# Design review of a nanobody against a PglD N-terminal domain-containing protein

The target was a bacterial PglD N-terminal domain-containing protein.

Target sequence: MARQLVIYGAGGFGREVLQVVRDINGARPGTWDVVGFALDEQFVSASLVQGLPVVGSVDWLARNPQVEVVIAIGAPAARCRIARRIAQEVGNRFATLVHPRAWLGQNVQVGEGSVICAGALVTTDISIASHVHVNIGATIGHDAILGDFVTLNPSVNVSGNVHLAEGVEVGTGSVLLPKVIVGEWAIVGAGAVVTREVPADATVVGAPARVIKTRSHGWQGQ

Starting nanobody, numbered sequentially along the chain: EVQLVESGGGLVQPGRSLTLSCAASGFTVSSYYIGWYRQAPGKQRELVAAIHNSNTIYADSVKGRFTISRDNAKNSIYLQMNSLRPEDTALYYCAAKPFFSSLGKKYWGQGTQVTVSS

All structures and binding outcomes described here were computed, not measured.

## Round 1: I57V

The edit I57V shortened a CDR2 residue that rested against target I145's neighbourhood at H163 and I181. Predicted binding was essentially unaffected, and the starting design remained the running best. Valine still reached H163 and I181, which suggested that isoleucine's extra methyl group added little.

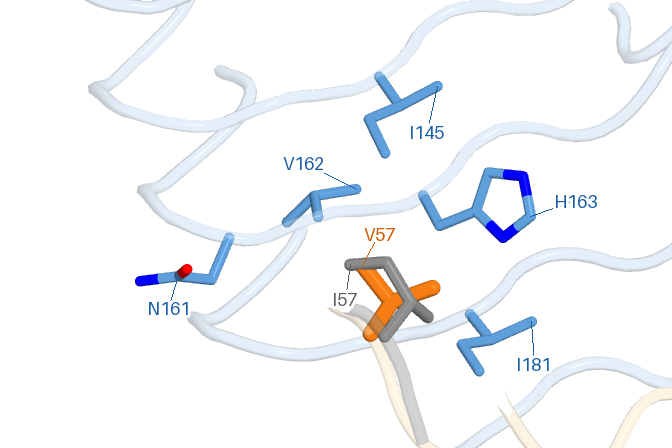
I57V near target I145, H163 and I181, with the old side chain in gray, the new one in orange and target residues in blue. Throughout, dashed lines are the polar contacts of just the one model drawn; some don't hold up in repeat predictions, and the text doesn't count them.

## Round 2: F99N

In CDR3, F99N replaced a ring that lay across target S127, I128, A129 and I145. The edit greatly destabilized the modelled complex and was dropped. The variant could not be placed reliably on the target, so its contacts were unknown. A small polar amide was probably a poor substitute for a broad nonpolar surface.

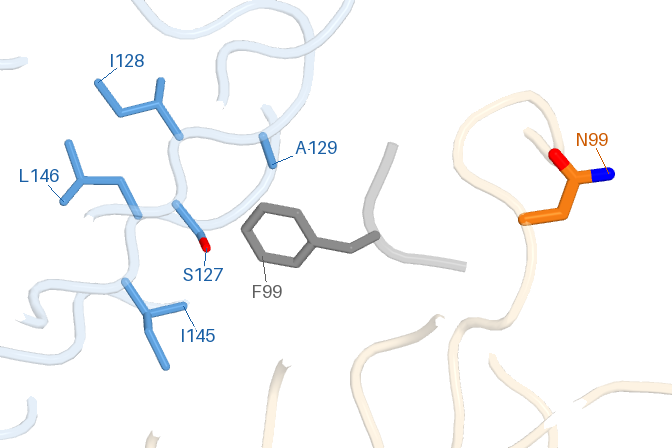
F99N, laid onto the earlier design's pose, with target S127, I128, A129 and I145.

## Round 3: Y33H

Binder Y33, in CDR1, leaned on target I145 and H163 and hydrogen bonded to the latter. Placed in the running best, Y33H shifted predicted binding unfavorably and was not kept. Histidine only grazed those residues and lost the hydrogen bond, while binder H52 took over from N55 in packing against target I145. The shorter ring apparently lacked tyrosine's reach.

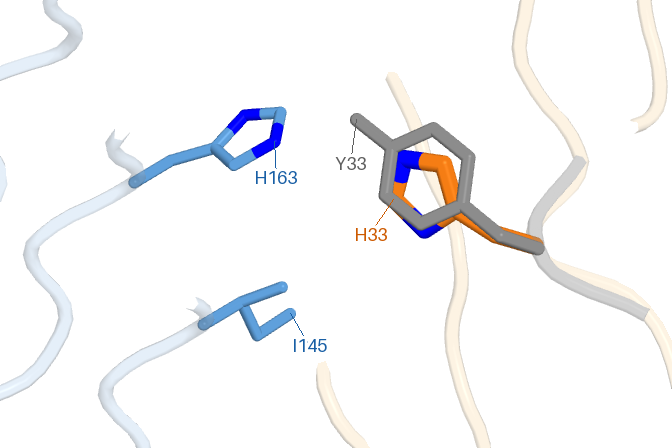
Y33H beside target I145 and H163.

## Round 4: S101V

This round examined S101V, at a CDR3 serine in only faint contact with target E112 and S130. Predicted binding was enhanced, and the variant became the running best.

The backbone of V101 hydrogen bonded to target S130, and binder F100 gained a backbone-to-backbone bond with target E112. Binder F99 now reached target G147, and binder I57 reached target I145. An unfavorable approach between binder E46 and target E197 disappeared, as did binder N53's hydrogen bond to target Q109 and binder K97's salt bridge to target E166. Because the new hydrogen bonds came from the main chain, beta-branched valine may have helped by holding the loop in a suitable shape.

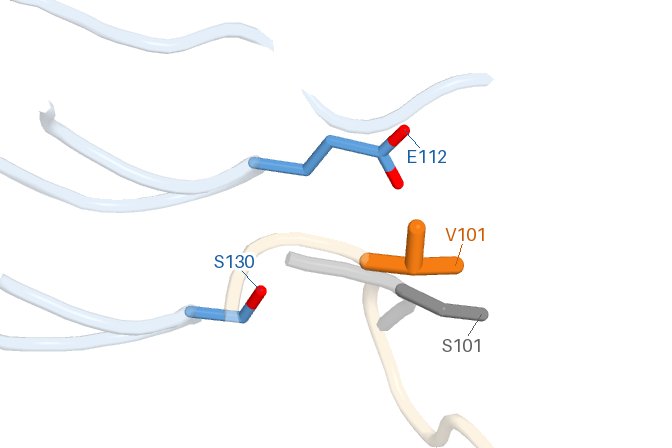
S101V beside target E112 and S130.

## Round 5: T28P

The edit T28P put proline at a CDR1 position with no lasting contact with the target. It left the predicted stability of the complex about the same and was not carried forward. Proline did not engage the target either, and any stiffening of the loop seemed to matter little.

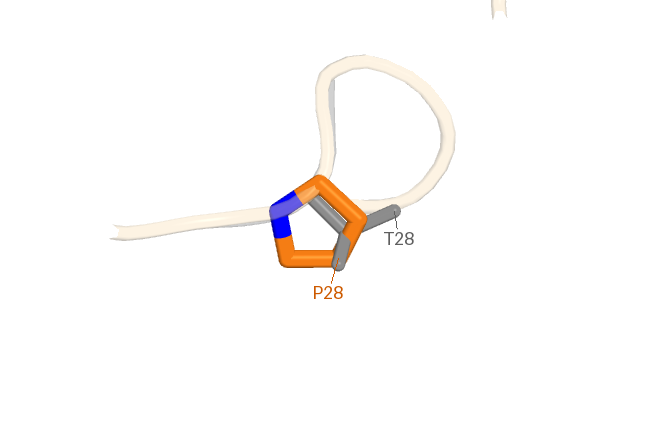
T28P, with no target residue near enough to be drawn.

## Round 6: N55F

Binder N55, in CDR2, hydrogen bonded to the backbone of target D125 and D143 and also lay against D143. Introducing N55F shifted predicted binding sharply for the worse, so asparagine stayed.

Phenylalanine packed against target D143 and I145, and binder H52 also gained contact with I145, but the hydrogen bonds from position 55 were gone. Added packing probably could not pay for leaving polar backbone groups without their partner in this acidic patch.

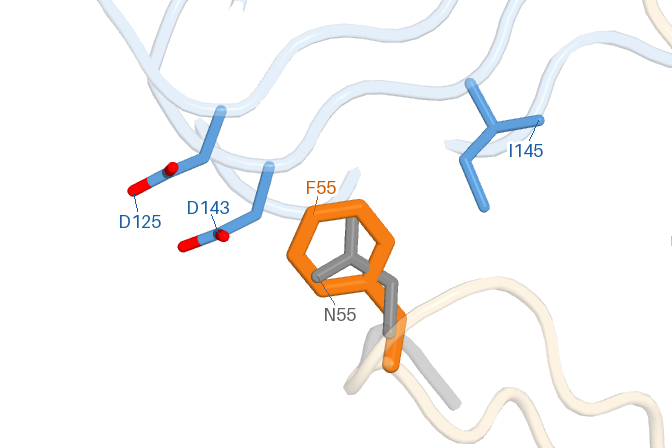
N55F with target D125, D143 and I145.

## Round 7: H52I

Here the edit was H52I, which removed a CDR2 histidine hydrogen bonded to target S127. Computed binding was enhanced, and H52I joined S101V in the running best.

Isoleucine settled against target S127 and I145. Binder N55 switched its hydrogen bond from the backbone of target D143 to the side chain. Binder D60 lost its bond to the backbone of target E197, and binder F99 lost contact with target I128. Nonpolar cover for I145 was plausibly worth more here than histidine's hydrogen bond.

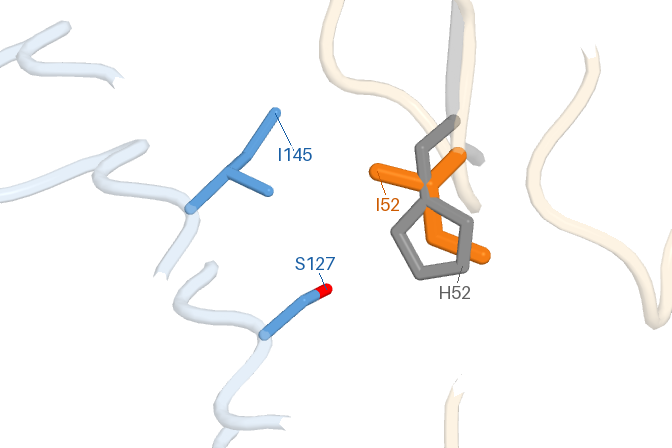
H52I beside target S127 and I145.

## Round 8: F99L

By now binder F99 covered target S127, A129, I145, L146 and G147, and F99L exchanged its ring for an aliphatic chain. The modelled complex was about as stable as before, and the running best kept phenylalanine.

Leucine retained only the packing on target A129. Binder N55 and D60 regained bonds to the backbone of target D125 and E197, respectively, while binder N53 lost one to target S127. These gains may have offset the lost packing, or a sizeable hydrophobic side chain may have been enough.

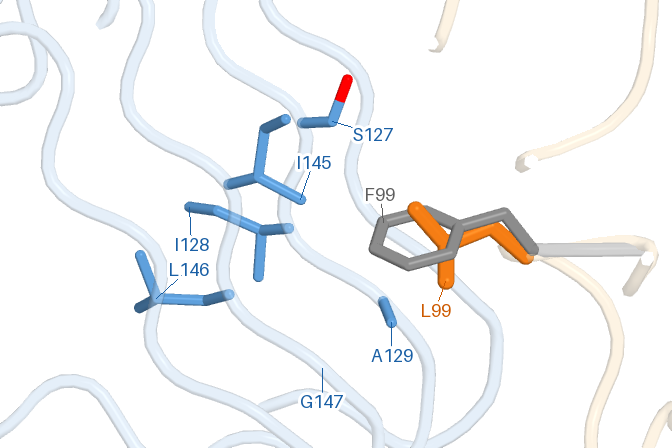
F99L with target S127, A129, I145, L146 and G147.

## Round 9: S54N

Binder S54 sat in CDR2 without any persistent target contact. Placed in the running best, S54N left predicted binding roughly where it was and was not adopted. Asparagine found no steady partner either, so this side chain seemed to contribute little despite its well-connected neighbours.

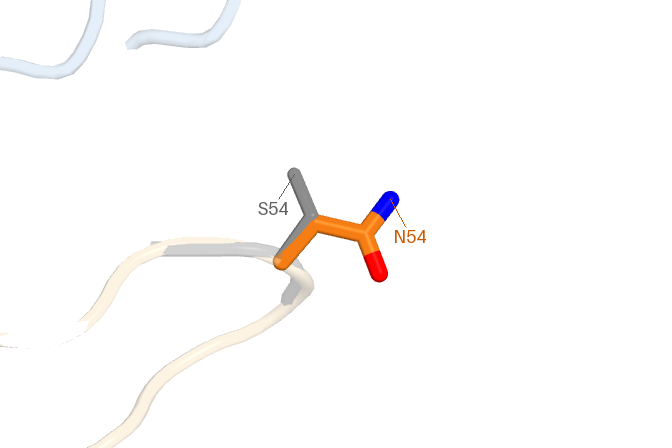
S54N, with no target residue close enough to show.

## Round 10: V101H

This round examined V101H, at the CDR3 valine whose backbone bonded to target S130. Predicted binding was greatly diminished, and valine was retained.

Histidine kept that bond and added both packing and a hydrogen bond with target E112. Its neighbours shifted, however: binder F99 traded target L146 for I128, binder L103 traded target F149 for A87, and binder S102 left target F94. The larger residue may have made its own contacts at the expense of the fit of the whole loop.

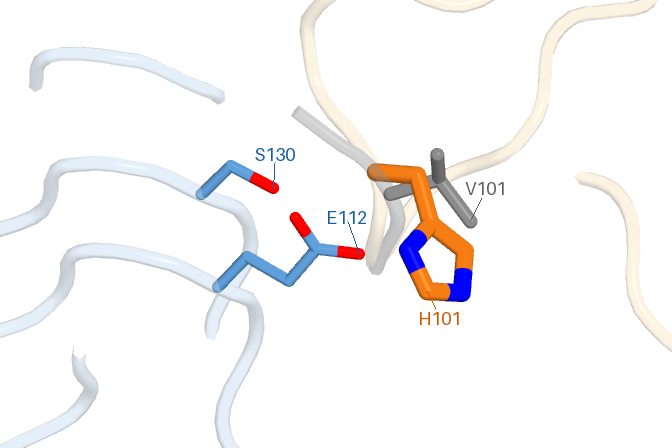
V101H beside target E112 and S130.

## Round 11: S102K

The edit S102K lengthened a CDR3 serine that touched target F94, hydrogen bonded to target H131, and bonded through its backbone to target E112 and S130. It strongly destabilized the predicted complex and was discarded.

Lysine merely brushed E112, despite their opposite charges, and binder F100 and V101 lost their backbone bonds to target S130. Gains elsewhere, including binder K97's salt bridge to target E166, did not compensate. Serine probably occupied a space too tight for lysine.

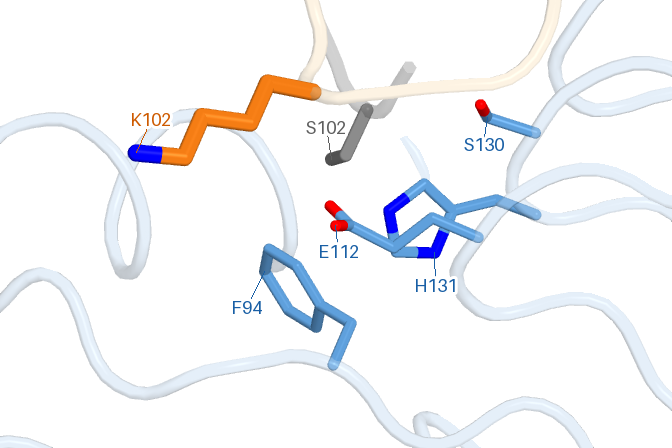
S102K with target F94, E112, S130 and H131.

## Round 12: F100H

Binder F100, in CDR3, lay on target Q109, G111, S127 and I128, with its backbone bonded to target E112 and S130. In the running best, F100H shifted computed binding unfavorably and was not kept.

Histidine preserved the backbone bonds and the contacts with Q109 and G111. It stopped packing on S127 and I128, instead hydrogen bonding to the backbone of I128, and binder F99 moved from target L146 to I128. The site appeared to prefer a larger, less polar ring.

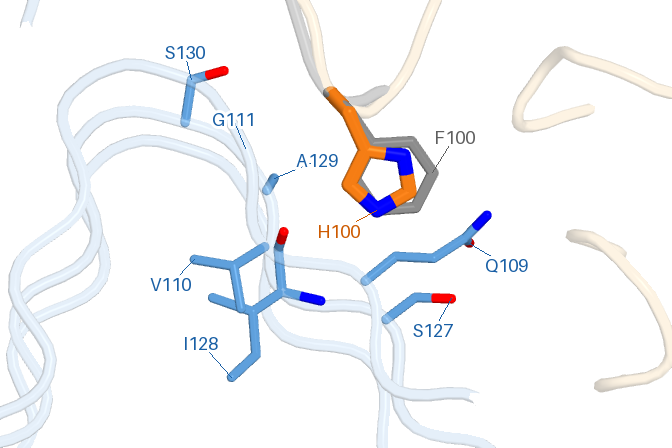
F100H with target Q109, G111, S127, I128 and S130.

## Round 13: F99S

Here F99S removed the ring spanning target S127, A129 and I145 through G147. Predicted binding was diminished, and the running best stood.

Serine made only glancing contact with target A129, S130 and D148, and binder N55 lost its bond to target D143 while regaining one to the backbone of D125. Together with the asparagine and leucine results, this suggested that position 99 needed hydrophobic bulk, though not necessarily an aromatic ring.

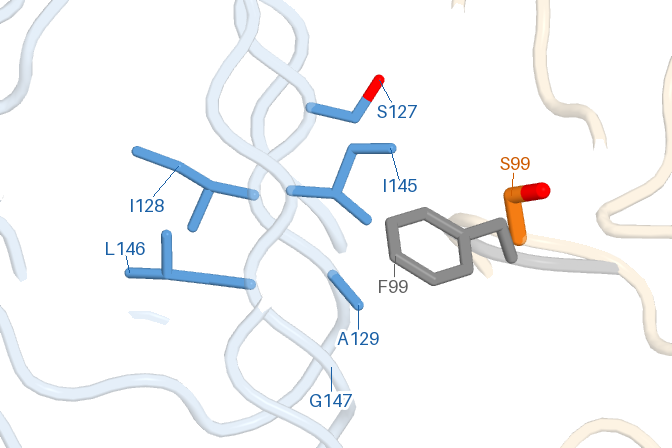
F99S with target S127, A129, I145, L146 and G147.

## Round 14: F100T

The edit F100T put a small, branched residue in place of the ring on target Q109, G111, S127 and I128. It destabilized the modelled complex and was set aside.

Threonine held the backbone bonds and still touched Q109 and G111, but no longer packed against S127 or I128. Binder F99 gained target I128 and lost L146 and G147. The ring at position 100 may therefore have helped seat its neighbour as well as covering the target.

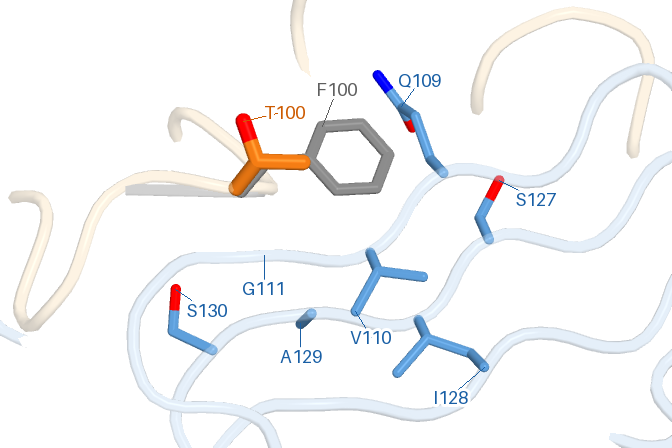
F100T with target Q109, G111, S127 and I128.

## Round 15: F100I

With F100I, an aliphatic side chain replaced the same ring on target Q109, G111, S127 and I128. The edit shifted predicted binding heavily for the worse, and phenylalanine stayed.

Isoleucine made the same contacts as threonine, and binder F99 again left target L146 and G147. Hydrophobicity alone seemed insufficient, pointing to a need for a broad, flat ring. The contacts did not explain why isoleucine cost more than threonine.

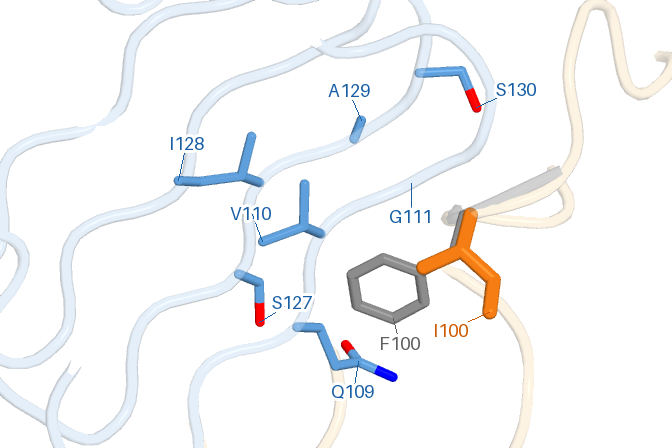
F100I with target Q109, G111, S127 and I128.

## Round 16: K97W

This round examined K97W, at a CDR3 lysine that formed a salt bridge with target D148. Predicted binding was severely diminished, and the edit was rejected. No dependable bound arrangement emerged, so there were no new contacts to read. Losing the charge pair, adding a bulky ring at the base of the loop, or both could have been responsible.

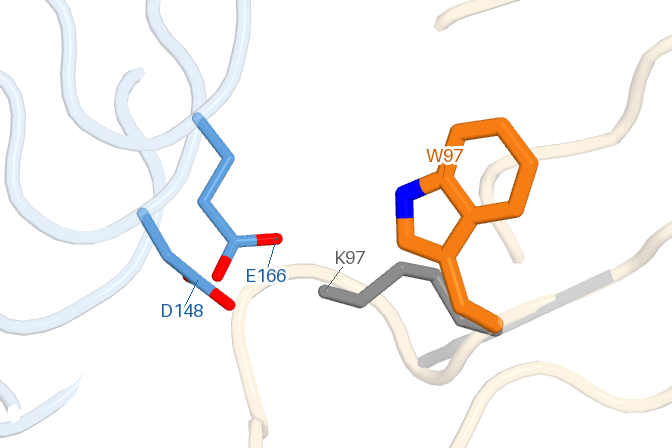
K97W, laid onto the earlier design's pose, with target D148 and E166.

## Round 17: I57A

The edit I57A trimmed the CDR2 isoleucine that now touched target I145, H163 and I181. It stabilized the predicted complex and entered the running best.

Alanine gave up I145 but stayed against H163 and I181. Binder N55 and D60 recovered their hydrogen bonds to the backbone of target D125 and E197, respectively. Removing the branch, which valine had retained, may have let this stretch settle more comfortably. That reading was tentative, since valine was tested in an earlier design and the same bonds returned with F99L without a net gain.

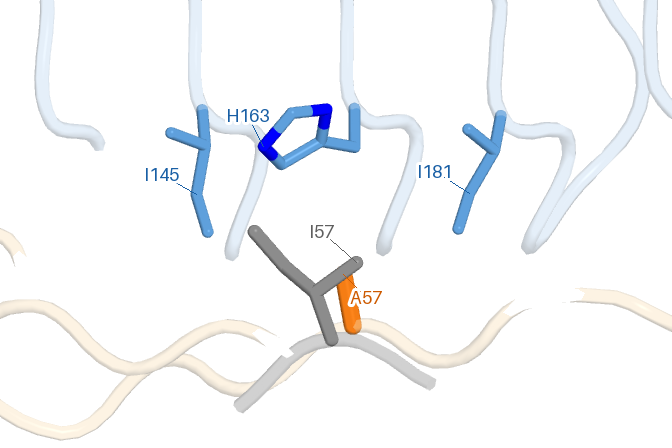
I57A beside target I145, H163 and I181.

## The overall best design

The best design carried S101V, H52I and I57A. Its predicted binding was far better than that of the starting nanobody, and its interface was modelled with confidence.

Final sequence: EVQLVESGGGLVQPGRSLTLSCAASGFTVSSYYIGWYRQAPGKQRELVAAIINSNTAYADSVKGRFTISRDNAKNSIYLQMNSLRPEDTALYYCAAKPFFVSLGKKYWGQGTQVTVSS

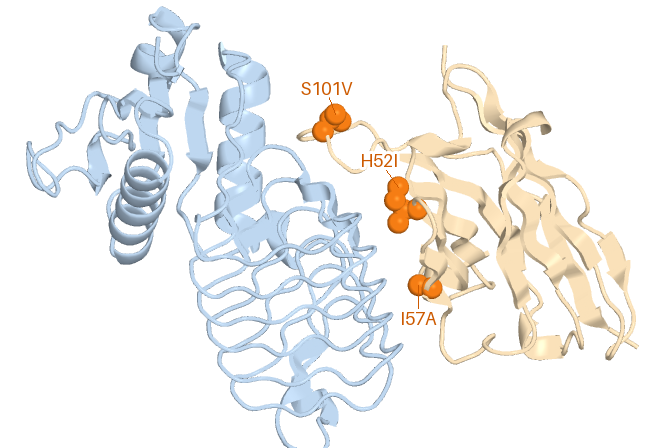
The whole final complex, with the target in pale blue, the binder in pale orange and the side chains changed by H52I, I57A and S101V as orange spheres.

## What this target wants from a binder

The predictions favored a closely fitted CDR3 whose backbone hydrogen bonded to target E112 and S130. Within that loop, they preferred lysine at 97 opposite target D148, phenylalanine or leucine at 99 over target A129, and phenylalanine at 100 across target Q109, G111, S127 and I128. Valine did best at binder position 101, and a small serine suited 102 beside target F94 and H131.

Around target I145 and H163, the models favored tyrosine at binder position 33, isoleucine at 52 and alanine at 57, with asparagine at 55 bonding to target D125 and D143. Binder N53, D60, K63, L103 and K106 also contacted the target but were never edited, so their preferences remained open, as did the cost of placing binder D60 near the like-charged target E197. The edits at binder positions 28 and 54 made little difference.

The predictions argued against small polar residues at binder position 99, replacing the ring at 100, shortening 33, and putting bulky side chains at 55, 97, 101 or 102. Extra contact at the edited residue was a poor guide to predicted binding when it came at the cost of existing hydrogen bonds or the packing of its neighbours.